The target is an ABM domain-containing protein from Terriglobales.

Target sequence: MFVLHVELKVKTGLQQALENTYREVFVPAISPQPGFQSANLLRPVEDGADYRLTLVFDNQSLQQAWVATDVHQQVWPQVESQCVGFSAIGYNTV

Starting binder sequence: QVEFRTSEDIARYLERVIETEELSDDNRDYLEALIRYLRNGGKLSPETADRIQRAARSGGVEALFRLQA

Folding the sequences together gives this model.
């Protein structure tokens, strides 16, 4: 499987808005995508640390196909706009 | 060629790339996923569609596989 870890630097005061956008917009959009397995949004235990979005797909090519869709372009900016920045690292399971 | 007017135009271009280019298994899987998505009524993002259009005009296929971080 392919696992994408996205570190989200959430704008001060927008944490609840990010969680709402994740549940109400992002999850419904990604859920039917080919090869999608799971998504988790992780709230940090320590104040001021970053959120983490963990995405699992069957393989990296299917995750990149999701990124290529018009649906992704419509929903990802809504997540991104609630952040000052983000970074992503991909992993393959062994 | 190619000016793409429909999703099918893009799908046919991507099939030609699969037929004519030496691709890794991952790159082939990516293009095949795009073709299936397009033929099932899906739409690519404008950014991705533009990238494919530029690759078709230049003949350079490496731009098709630039990672979106």
């Amino acid at each position: 499987m392919f696992v994408l870890h996205v570190e989200l630097k959430v704008k001060t005061g927008l944490q609840q808005a990010l969680e709402n956008t994740y549940r109400e917009v992002f999850v419904p959009a990604i859920s039917p995508q080919p090869g999608f397995q799971s998504a988790n949004l992780l709230r940090p235990v320590e104040d001021g640390a970053d959120y983490r979005l963990t995405l699992v797909f069957d393989n990296q090519s299917l995750q990149q196909a999701w990124v290529a869709t018009d649906v992704h372009q419509q929903v990802w900016p809504q997540v991104e706009s609630q952040c000052v920045g983000f970074s992503a690292i991909g992993y393959n399971t062994v | 060629q190619v000016e793409f007017r429909t999703s099918e135009d893009i799908a046919r271009y991507l099939e030609r790339v699969i037929e004519t280019e030496e691709l890794s298994d991952d790159n082939r899987d990516y293009l095949e996923a795009l073709i299936r998505y397009l033929r099932n009524g899906g739409k690519l993002s404008p950014e991705t569609a533009d990238r494919i259009q530029r690759a078709a005009r230049s003949g350079g296929v490496e731009a098709l596989f630039r990672l979106q971080a």

All structures and binding outcomes described here are computed predictions, not measurements.

## Variant 1

Problem: Binder Asp29, in helix 2, grazes target Ser61. Binder Ser45, in a loop, hydrogen-bonds to the backbone of target Ala68 and rests against target Gln73. Do p.Asp29Asn and p.Ser45Gln together make a better or a worse binder?

Solution: A far worse predicted binder, with no reliable placement on the target. Glutamine may be too long for serine's close backbone contact, but either substitution could be responsible. The starting sequence remains the working design.

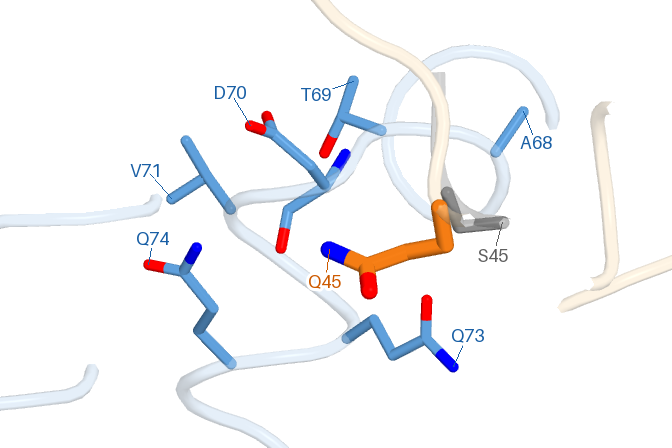
p.Ser45Gln overlaid on the earlier pose near target Ala68 and Gln73, with the old side chain gray, the new one orange and target residues blue. Throughout, dashed lines are the polar contacts of just the one model drawn; a bond that most other predictions lack is treated as absent in the text.

## Variant 2

Problem: Binder Ala33, in helix 2, lightly touches target Leu62 and Ala65. What is the expected outcome of p.Ala33Asn relative to the working design?

Solution: Binding is likely impaired, and the complex becomes uncertain. A larger, polar side chain probably fits poorly against these nonpolar neighbors.

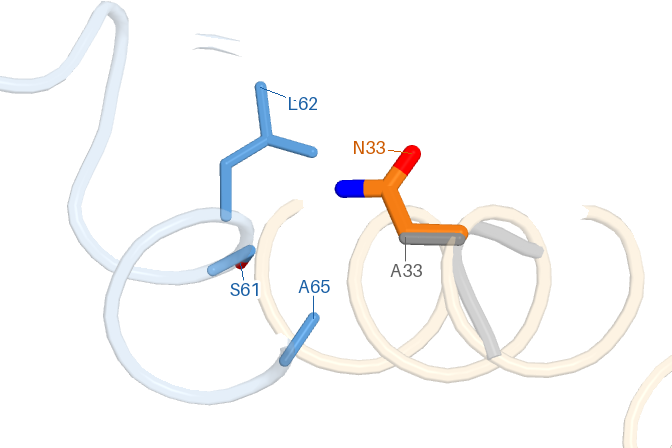
p.Ala33Asn overlaid on the earlier pose beside target Ser61, Leu62 and Ala65.

## Variant 3

Problem: Binder Ala33 still sits at the edge of target Leu62 and Ala65. Is binding impaired by p.Ala33Asp?

Solution: Yes, severely in the prediction, and no dependable pose emerges. Aspartate is about the size of asparagine, so the cost of burying a charge may explain the larger loss.

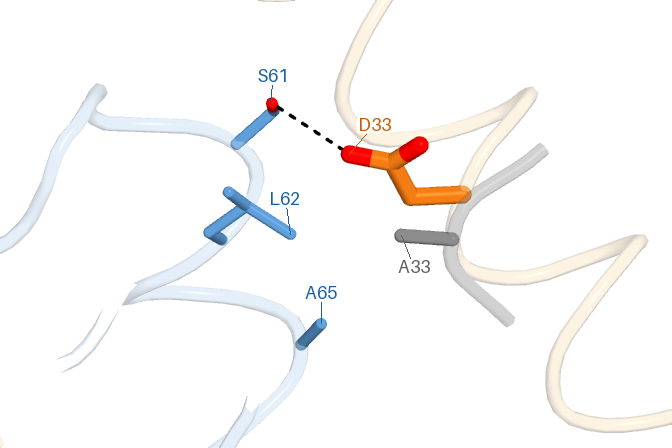
p.Ala33Asp beside target Ser61, Leu62 and Ala65.

## Variant 4

Problem: Binder Lys43, in the loop after helix 2, lies against target Asp70, and their backbones share a hydrogen bond. Is the p.Lys43Glu variant stronger or weaker than the working design?

Solution: Much weaker, as modelled, with its position unresolved. Glutamate could make the same backbone bond, but its negative charge plausibly repels the target's aspartate.

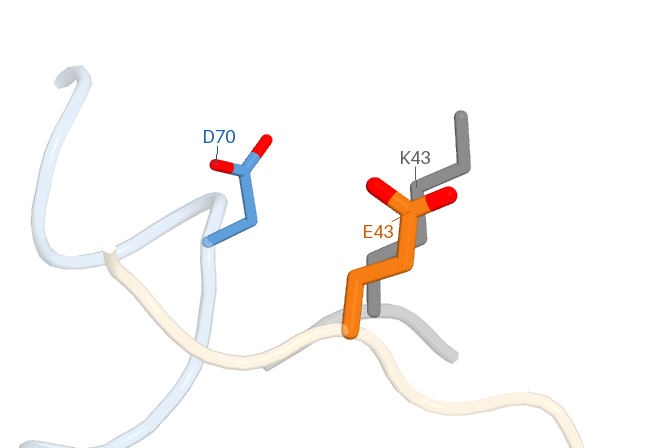
p.Lys43Glu beside target Asp70.

## Variant 5

Problem: Binder Leu64, in helix 4, has no consistent contact with the target. How is binding affected by p.Leu64Ile?

Solution: Positively, according to the prediction. Isoleucine makes no lasting contact either, so the interface does not explain the gain; packing within the binder may. The substitution joins the working design.

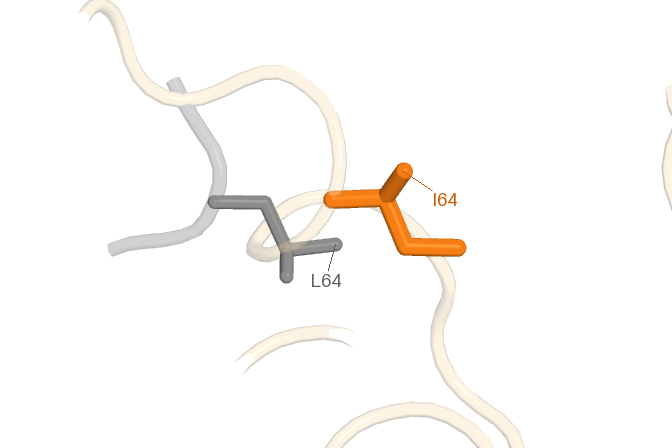
p.Leu64Ile, with no target residue close enough to draw.

## Variant 6

Problem: Binder Leu34, in helix 2, packs against target Ala65. How does p.Leu34His look for binding?

Solution: Poor; predicted binding deteriorates sharply and no convincing complex forms. A flat, polar ring is probably a bad replacement for leucine against alanine's methyl group.

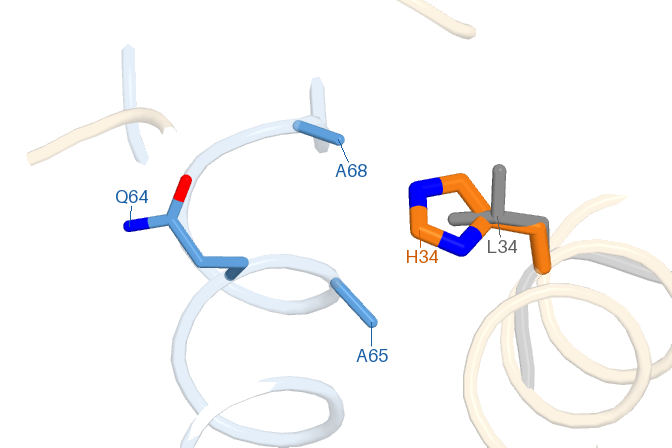
p.Leu34His overlaid on the earlier pose near target Gln64, Ala65 and Ala68.

## Variant 7

Problem: In the working design, binder Tyr37 in helix 2 rests on target Thr69 and hydrogen-bonds to target Asp70. Does p.Tyr37Ile make a better or a worse binder?

Solution: A better predicted binder, so the substitution is kept. Ile37 gives up the hydrogen bond but packs against target Pro34, Ala65 and Thr69. Binder Tyr30 now reaches target Ala68, and binder Thr48 bonds to that alanine's backbone. Binder Lys43 stops packing on target Asp70, and binder Gln68 loses a backbone bond to target Gln64. The compact, branched side chain seems to let the helix settle better on this largely nonpolar patch.

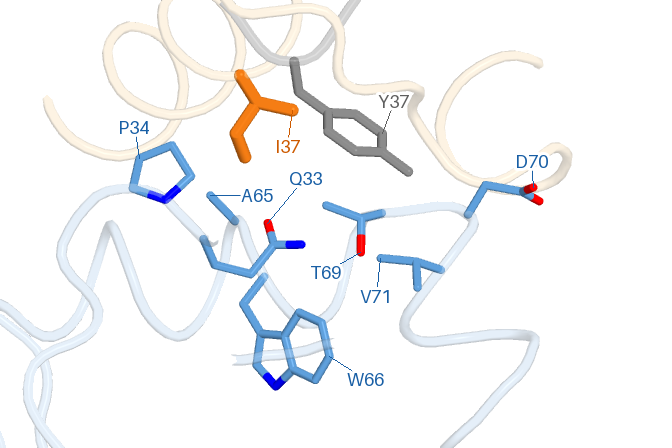
p.Tyr37Ile among target Pro34, Ala65, Thr69 and Asp70.

## Variant 8

Problem: Binder Ala33 now packs against target Leu62. What is the expected outcome of p.Ala33Val relative to the working design?

Solution: Binding is likely much impaired, with no trustworthy pose. Valine is nonpolar, so polarity cannot explain every loss here. All three replacements are larger than alanine and less favorable in a helix, suggesting that space or helix stability matters.

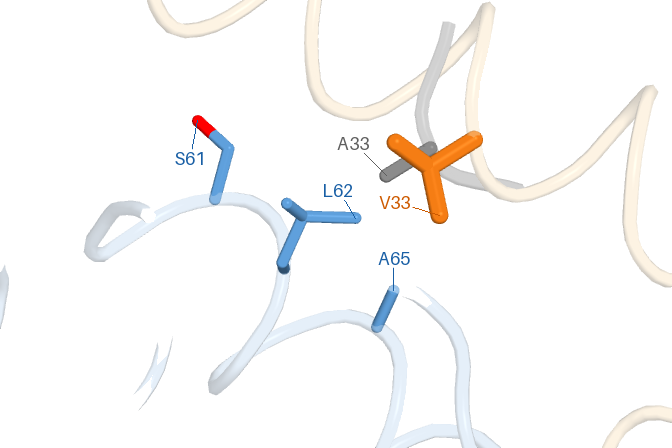
p.Ala33Val beside target Ser61, Leu62 and Ala65.

## Variant 9

Problem: Binder Thr48, in helix 3, packs against target Ala68 and hydrogen-bonds to its backbone. Is binding impaired by p.Thr48Leu?

Solution: Yes, it is predicted to be. Leu48 only brushes target Ala68, and binder Tyr30 loses its contact with that residue too. Threonine's small size and hydroxyl group probably suit the exposed backbone better.

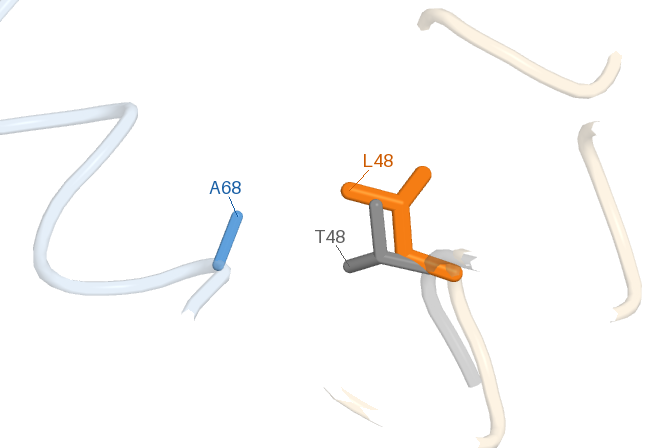
p.Thr48Leu beside target Ala68.

## Variant 10

Problem: Binder Leu34 lies on target Ala65, while binder Leu44, in the loop, skims target Ala68, Thr69 and Asp70. Is the variant with p.Leu34Met and p.Leu44Tyr stronger or weaker than the working design?

Solution: Far weaker by prediction, and it cannot be placed with confidence. Flexible methionine may pack less snugly, or tyrosine may crowd the loop; their effects cannot be separated.

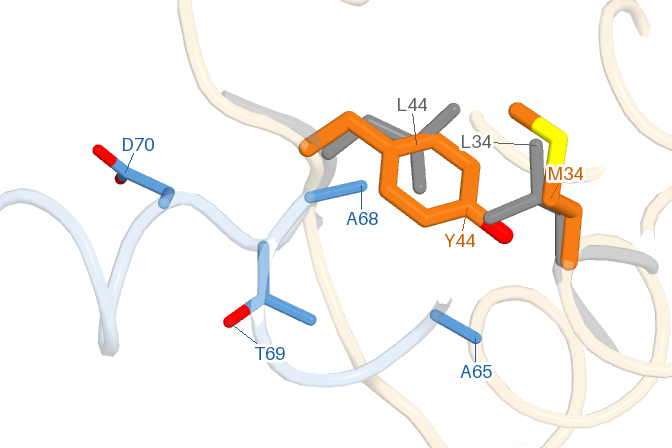
p.Leu34Met and p.Leu44Tyr near target Ala65, Ala68, Thr69 and Asp70.

## Variant 11

Problem: Binder Glu47, in helix 3, has no persistent target contact in the working design. How is binding affected by p.Glu47Ala?

Solution: It isn't, really, in the prediction. Alanine makes no regular contact either, suggesting that this side chain contributes little here. The working design keeps glutamate.

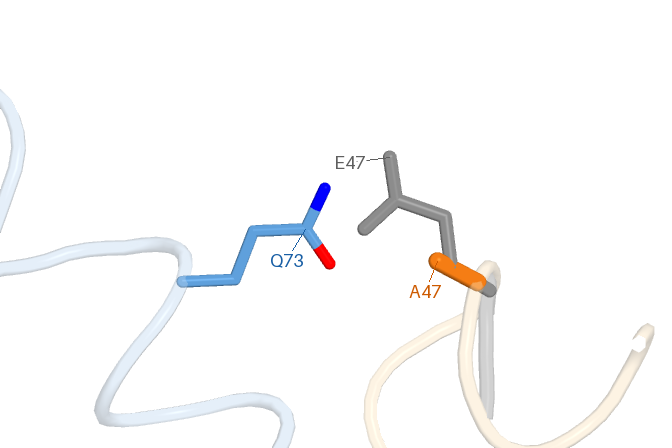
p.Glu47Ala near target Gln73.

## Variant 12

Problem: Binder Ile37 sits against target Pro34, Ala65 and Thr69. How does p.Ile37Phe look for binding?

Solution: Poor; computed binding falls steeply and the pose becomes unreliable. Tyrosine was accommodated earlier, so bulk alone is an incomplete explanation. Phenylalanine may lose isoleucine's fit while lacking the hydroxyl that could let tyrosine bond to target Asp70.

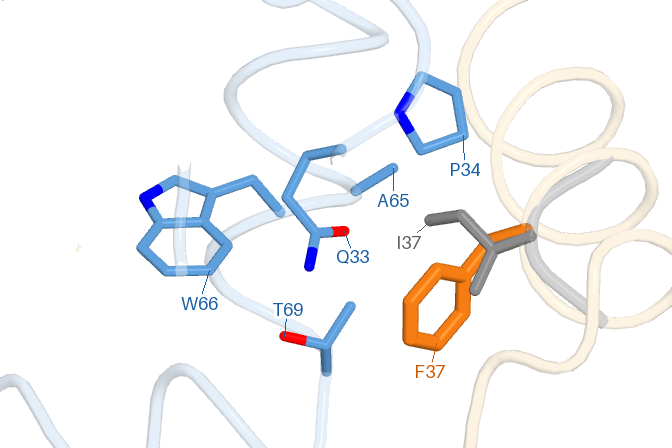
p.Ile37Phe overlaid on the earlier pose among target Pro34, Ala65 and Thr69.

## Variant 13

Problem: Binder Ile37 still bridges target Pro34, Ala65 and Thr69. Does p.Ile37Glu make a better or a worse binder?

Solution: A much worse predicted binder, without a settled position on the target. Glutamate probably sacrifices nonpolar packing and brings a charge into a patch with no positive partner.

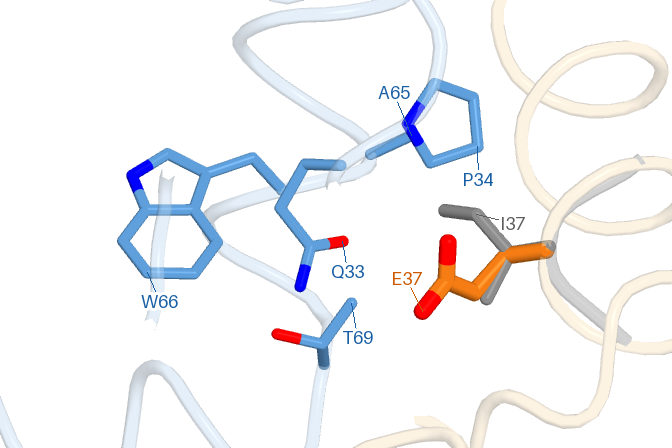
p.Ile37Glu overlaid on the earlier pose among target Pro34, Ala65 and Thr69.

## Variant 14

Problem: Binder Leu34 covers target Ala65. What is the expected outcome of p.Leu34Thr relative to the working design?

Solution: Binding is likely greatly impaired, and no credible pose is found. Threonine is shorter and more polar. Together with the histidine result, this suggests a need for leucine's nonpolar shape, whether against the target or within the binder.

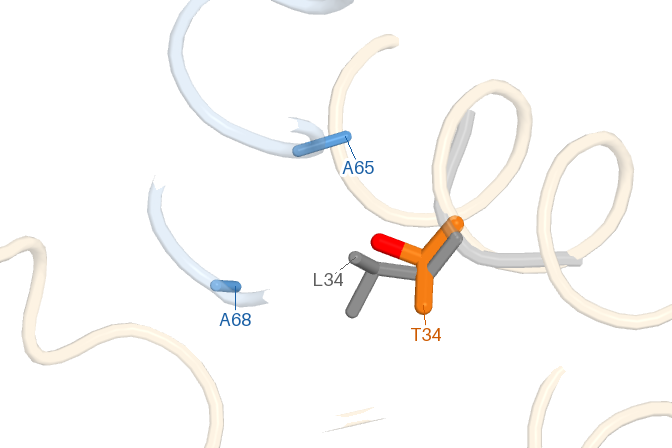
p.Leu34Thr near target Ala65 and Ala68.

## Variant 15

Problem: In helix 2, binder Asp29 just reaches target Ser61, and binder Tyr30 spreads across target Gln64, Ala65 and Ala68. Is binding impaired by p.Asp29Ser with p.Tyr30Asp?

Solution: Yes, heavily in the model, leaving the complex ill-defined. Exchanging a broad aromatic surface for a short, charged side chain is a plausible cause, though neither substitution is tested alone.

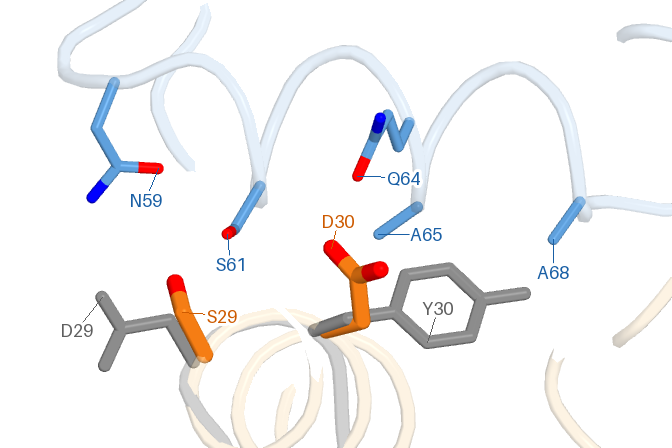
p.Asp29Ser and p.Tyr30Asp overlaid on the earlier pose near target Ser61, Gln64, Ala65 and Ala68.

## Variant 16

Problem: In helix 3, binder Pro46 grazes target Asp70 and Gln73, while binder Thr48 packs on target Ala68 and bonds to its backbone. Is the variant with p.Pro46Tyr and p.Thr48Trp stronger or weaker than the working design?

Solution: Weaker, as predicted for the pair. Tyr46 only brushes target Gln73, and Trp48 packs on target Ala68 without the hydrogen bond. Binder Ala33 and Leu44 gain packing on target Ser61 and Ala68, respectively. However, binder Asp26 loses its backbone bond to target Ser61, and binder Tyr30 leaves target Ala65 and Ala68. The two large rings may shift the binder out of its preferred seat.

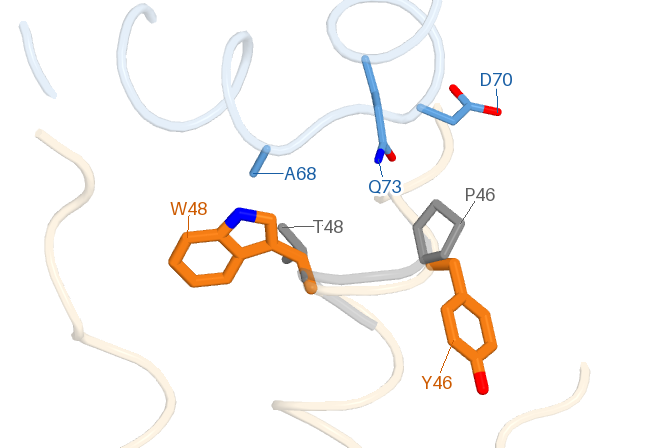
p.Pro46Tyr and p.Thr48Trp near target Ala68, Asp70 and Gln73.

## Variant 17

Problem: Binder Phe4, in a loop near the N-terminus, has no sustained target contact. Binder Arg36, in helix 2, leans on target Pro34. How is binding affected by p.Phe4Leu with p.Arg36Glu?

Solution: Positively, in the prediction, and both enter the working design. Leu4 remains free of lasting contact, and Glu36 still packs on target Pro34, presumably through its methylene groups. These contacts do not explain the gain, and neither substitution can be credited alone.

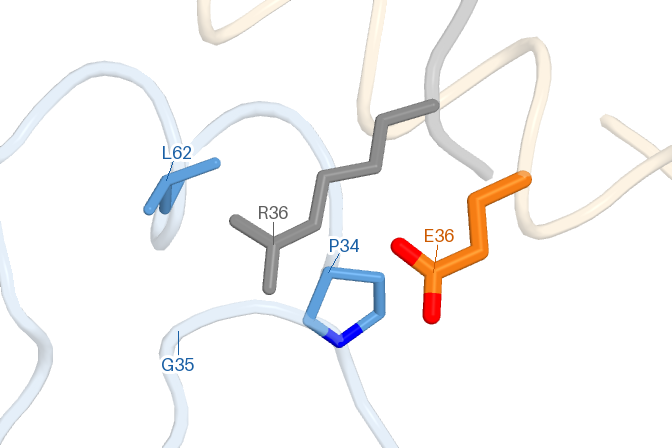
p.Arg36Glu near target Pro34, Gly35 and Leu62.

## Variant 18

Problem: Binder Asn40, in helix 2, does not regularly touch the target. How does p.Asn40Arg look for binding?

Solution: Unremarkable, with predicted binding about unchanged. Arginine hydrogen-bonds to the backbone of target Pro32, but an exposed bond may barely repay the cost of displacing water and fixing a flexible side chain. Asparagine stays.

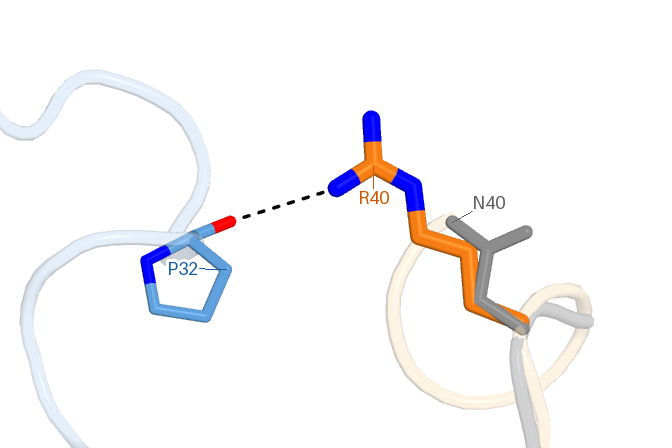
p.Asn40Arg beside target Pro32.

## Variant 19

Problem: Binder Leu31, in helix 2, makes no stable contact with the target. Does p.Leu31Ala make a better or a worse binder?

Solution: A better predicted binder, and the substitution is kept. Alanine also lacks a lasting target contact, so any benefit is presumably indirect, perhaps through how the binder's helices sit together.

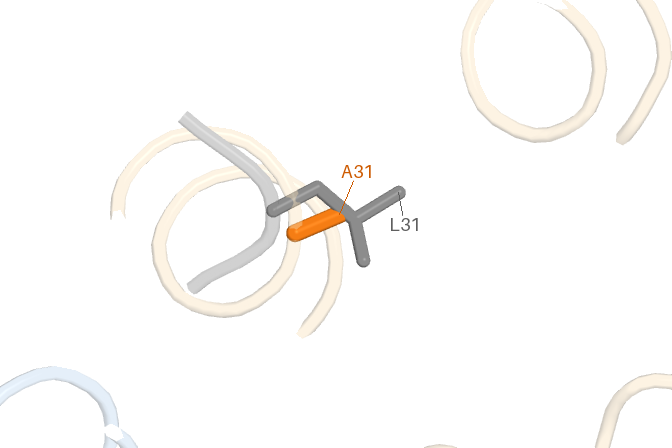
p.Leu31Ala, with no target residue close enough to draw.

## What this target wants

The best design carries p.Phe4Leu, p.Leu31Ala, p.Arg36Glu, p.Tyr37Ile and p.Leu64Ile. It is predicted to bind far better than the starting design, with a confidently modelled interface.

Final binder sequence: QVELRTSEDIARYLERVIETEELSDDNRDYAEALIEILRNGGKLSPETADRIQRAARSGGVEAIFRLQA

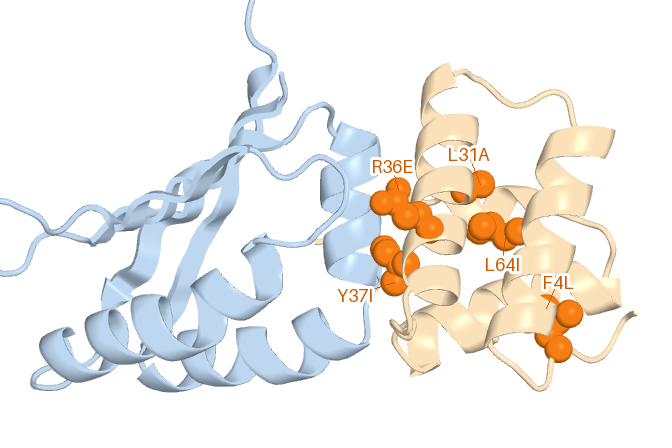
The final complex, with the target pale blue, the binder pale orange and side chains that differ from the start as orange spheres.

The predictions favor a close, largely nonpolar fit between binder helix 2 and the target surface spanning Ser61 to Thr69, together with target Pro34. On the binder, that means a broad ring at Tyr30, a small side chain at Ala33, leucine at 34, and compact, branched isoleucine at 37.

Hydrogen bonds involving backbone atoms flank this patch. Binder Asp26 bonds to target Ser61, binder Lys43 to target Asp70, binder Ser45 and Thr48 to target Ala68, and binder Gln68 to target Gln64. Small hydroxyl-bearing residues appear to suit positions 45 and 48, although 45 is changed only in a pair. The final model also bonds binder Asp29 to target Asn59 and binder Glu47 to target Gln73, though removing that glutamate earlier made little predicted difference.

The predictions argue against enlarging binder position 33, placing polar residues at 34, using phenylalanine or glutamate at 37, putting negative charge at 43, or replacing the threonine at 48 with a bulky nonpolar residue. They favor preserving this snug interface while exploring positions outside it, such as 31 and 64, where predicted binding improves without direct contact.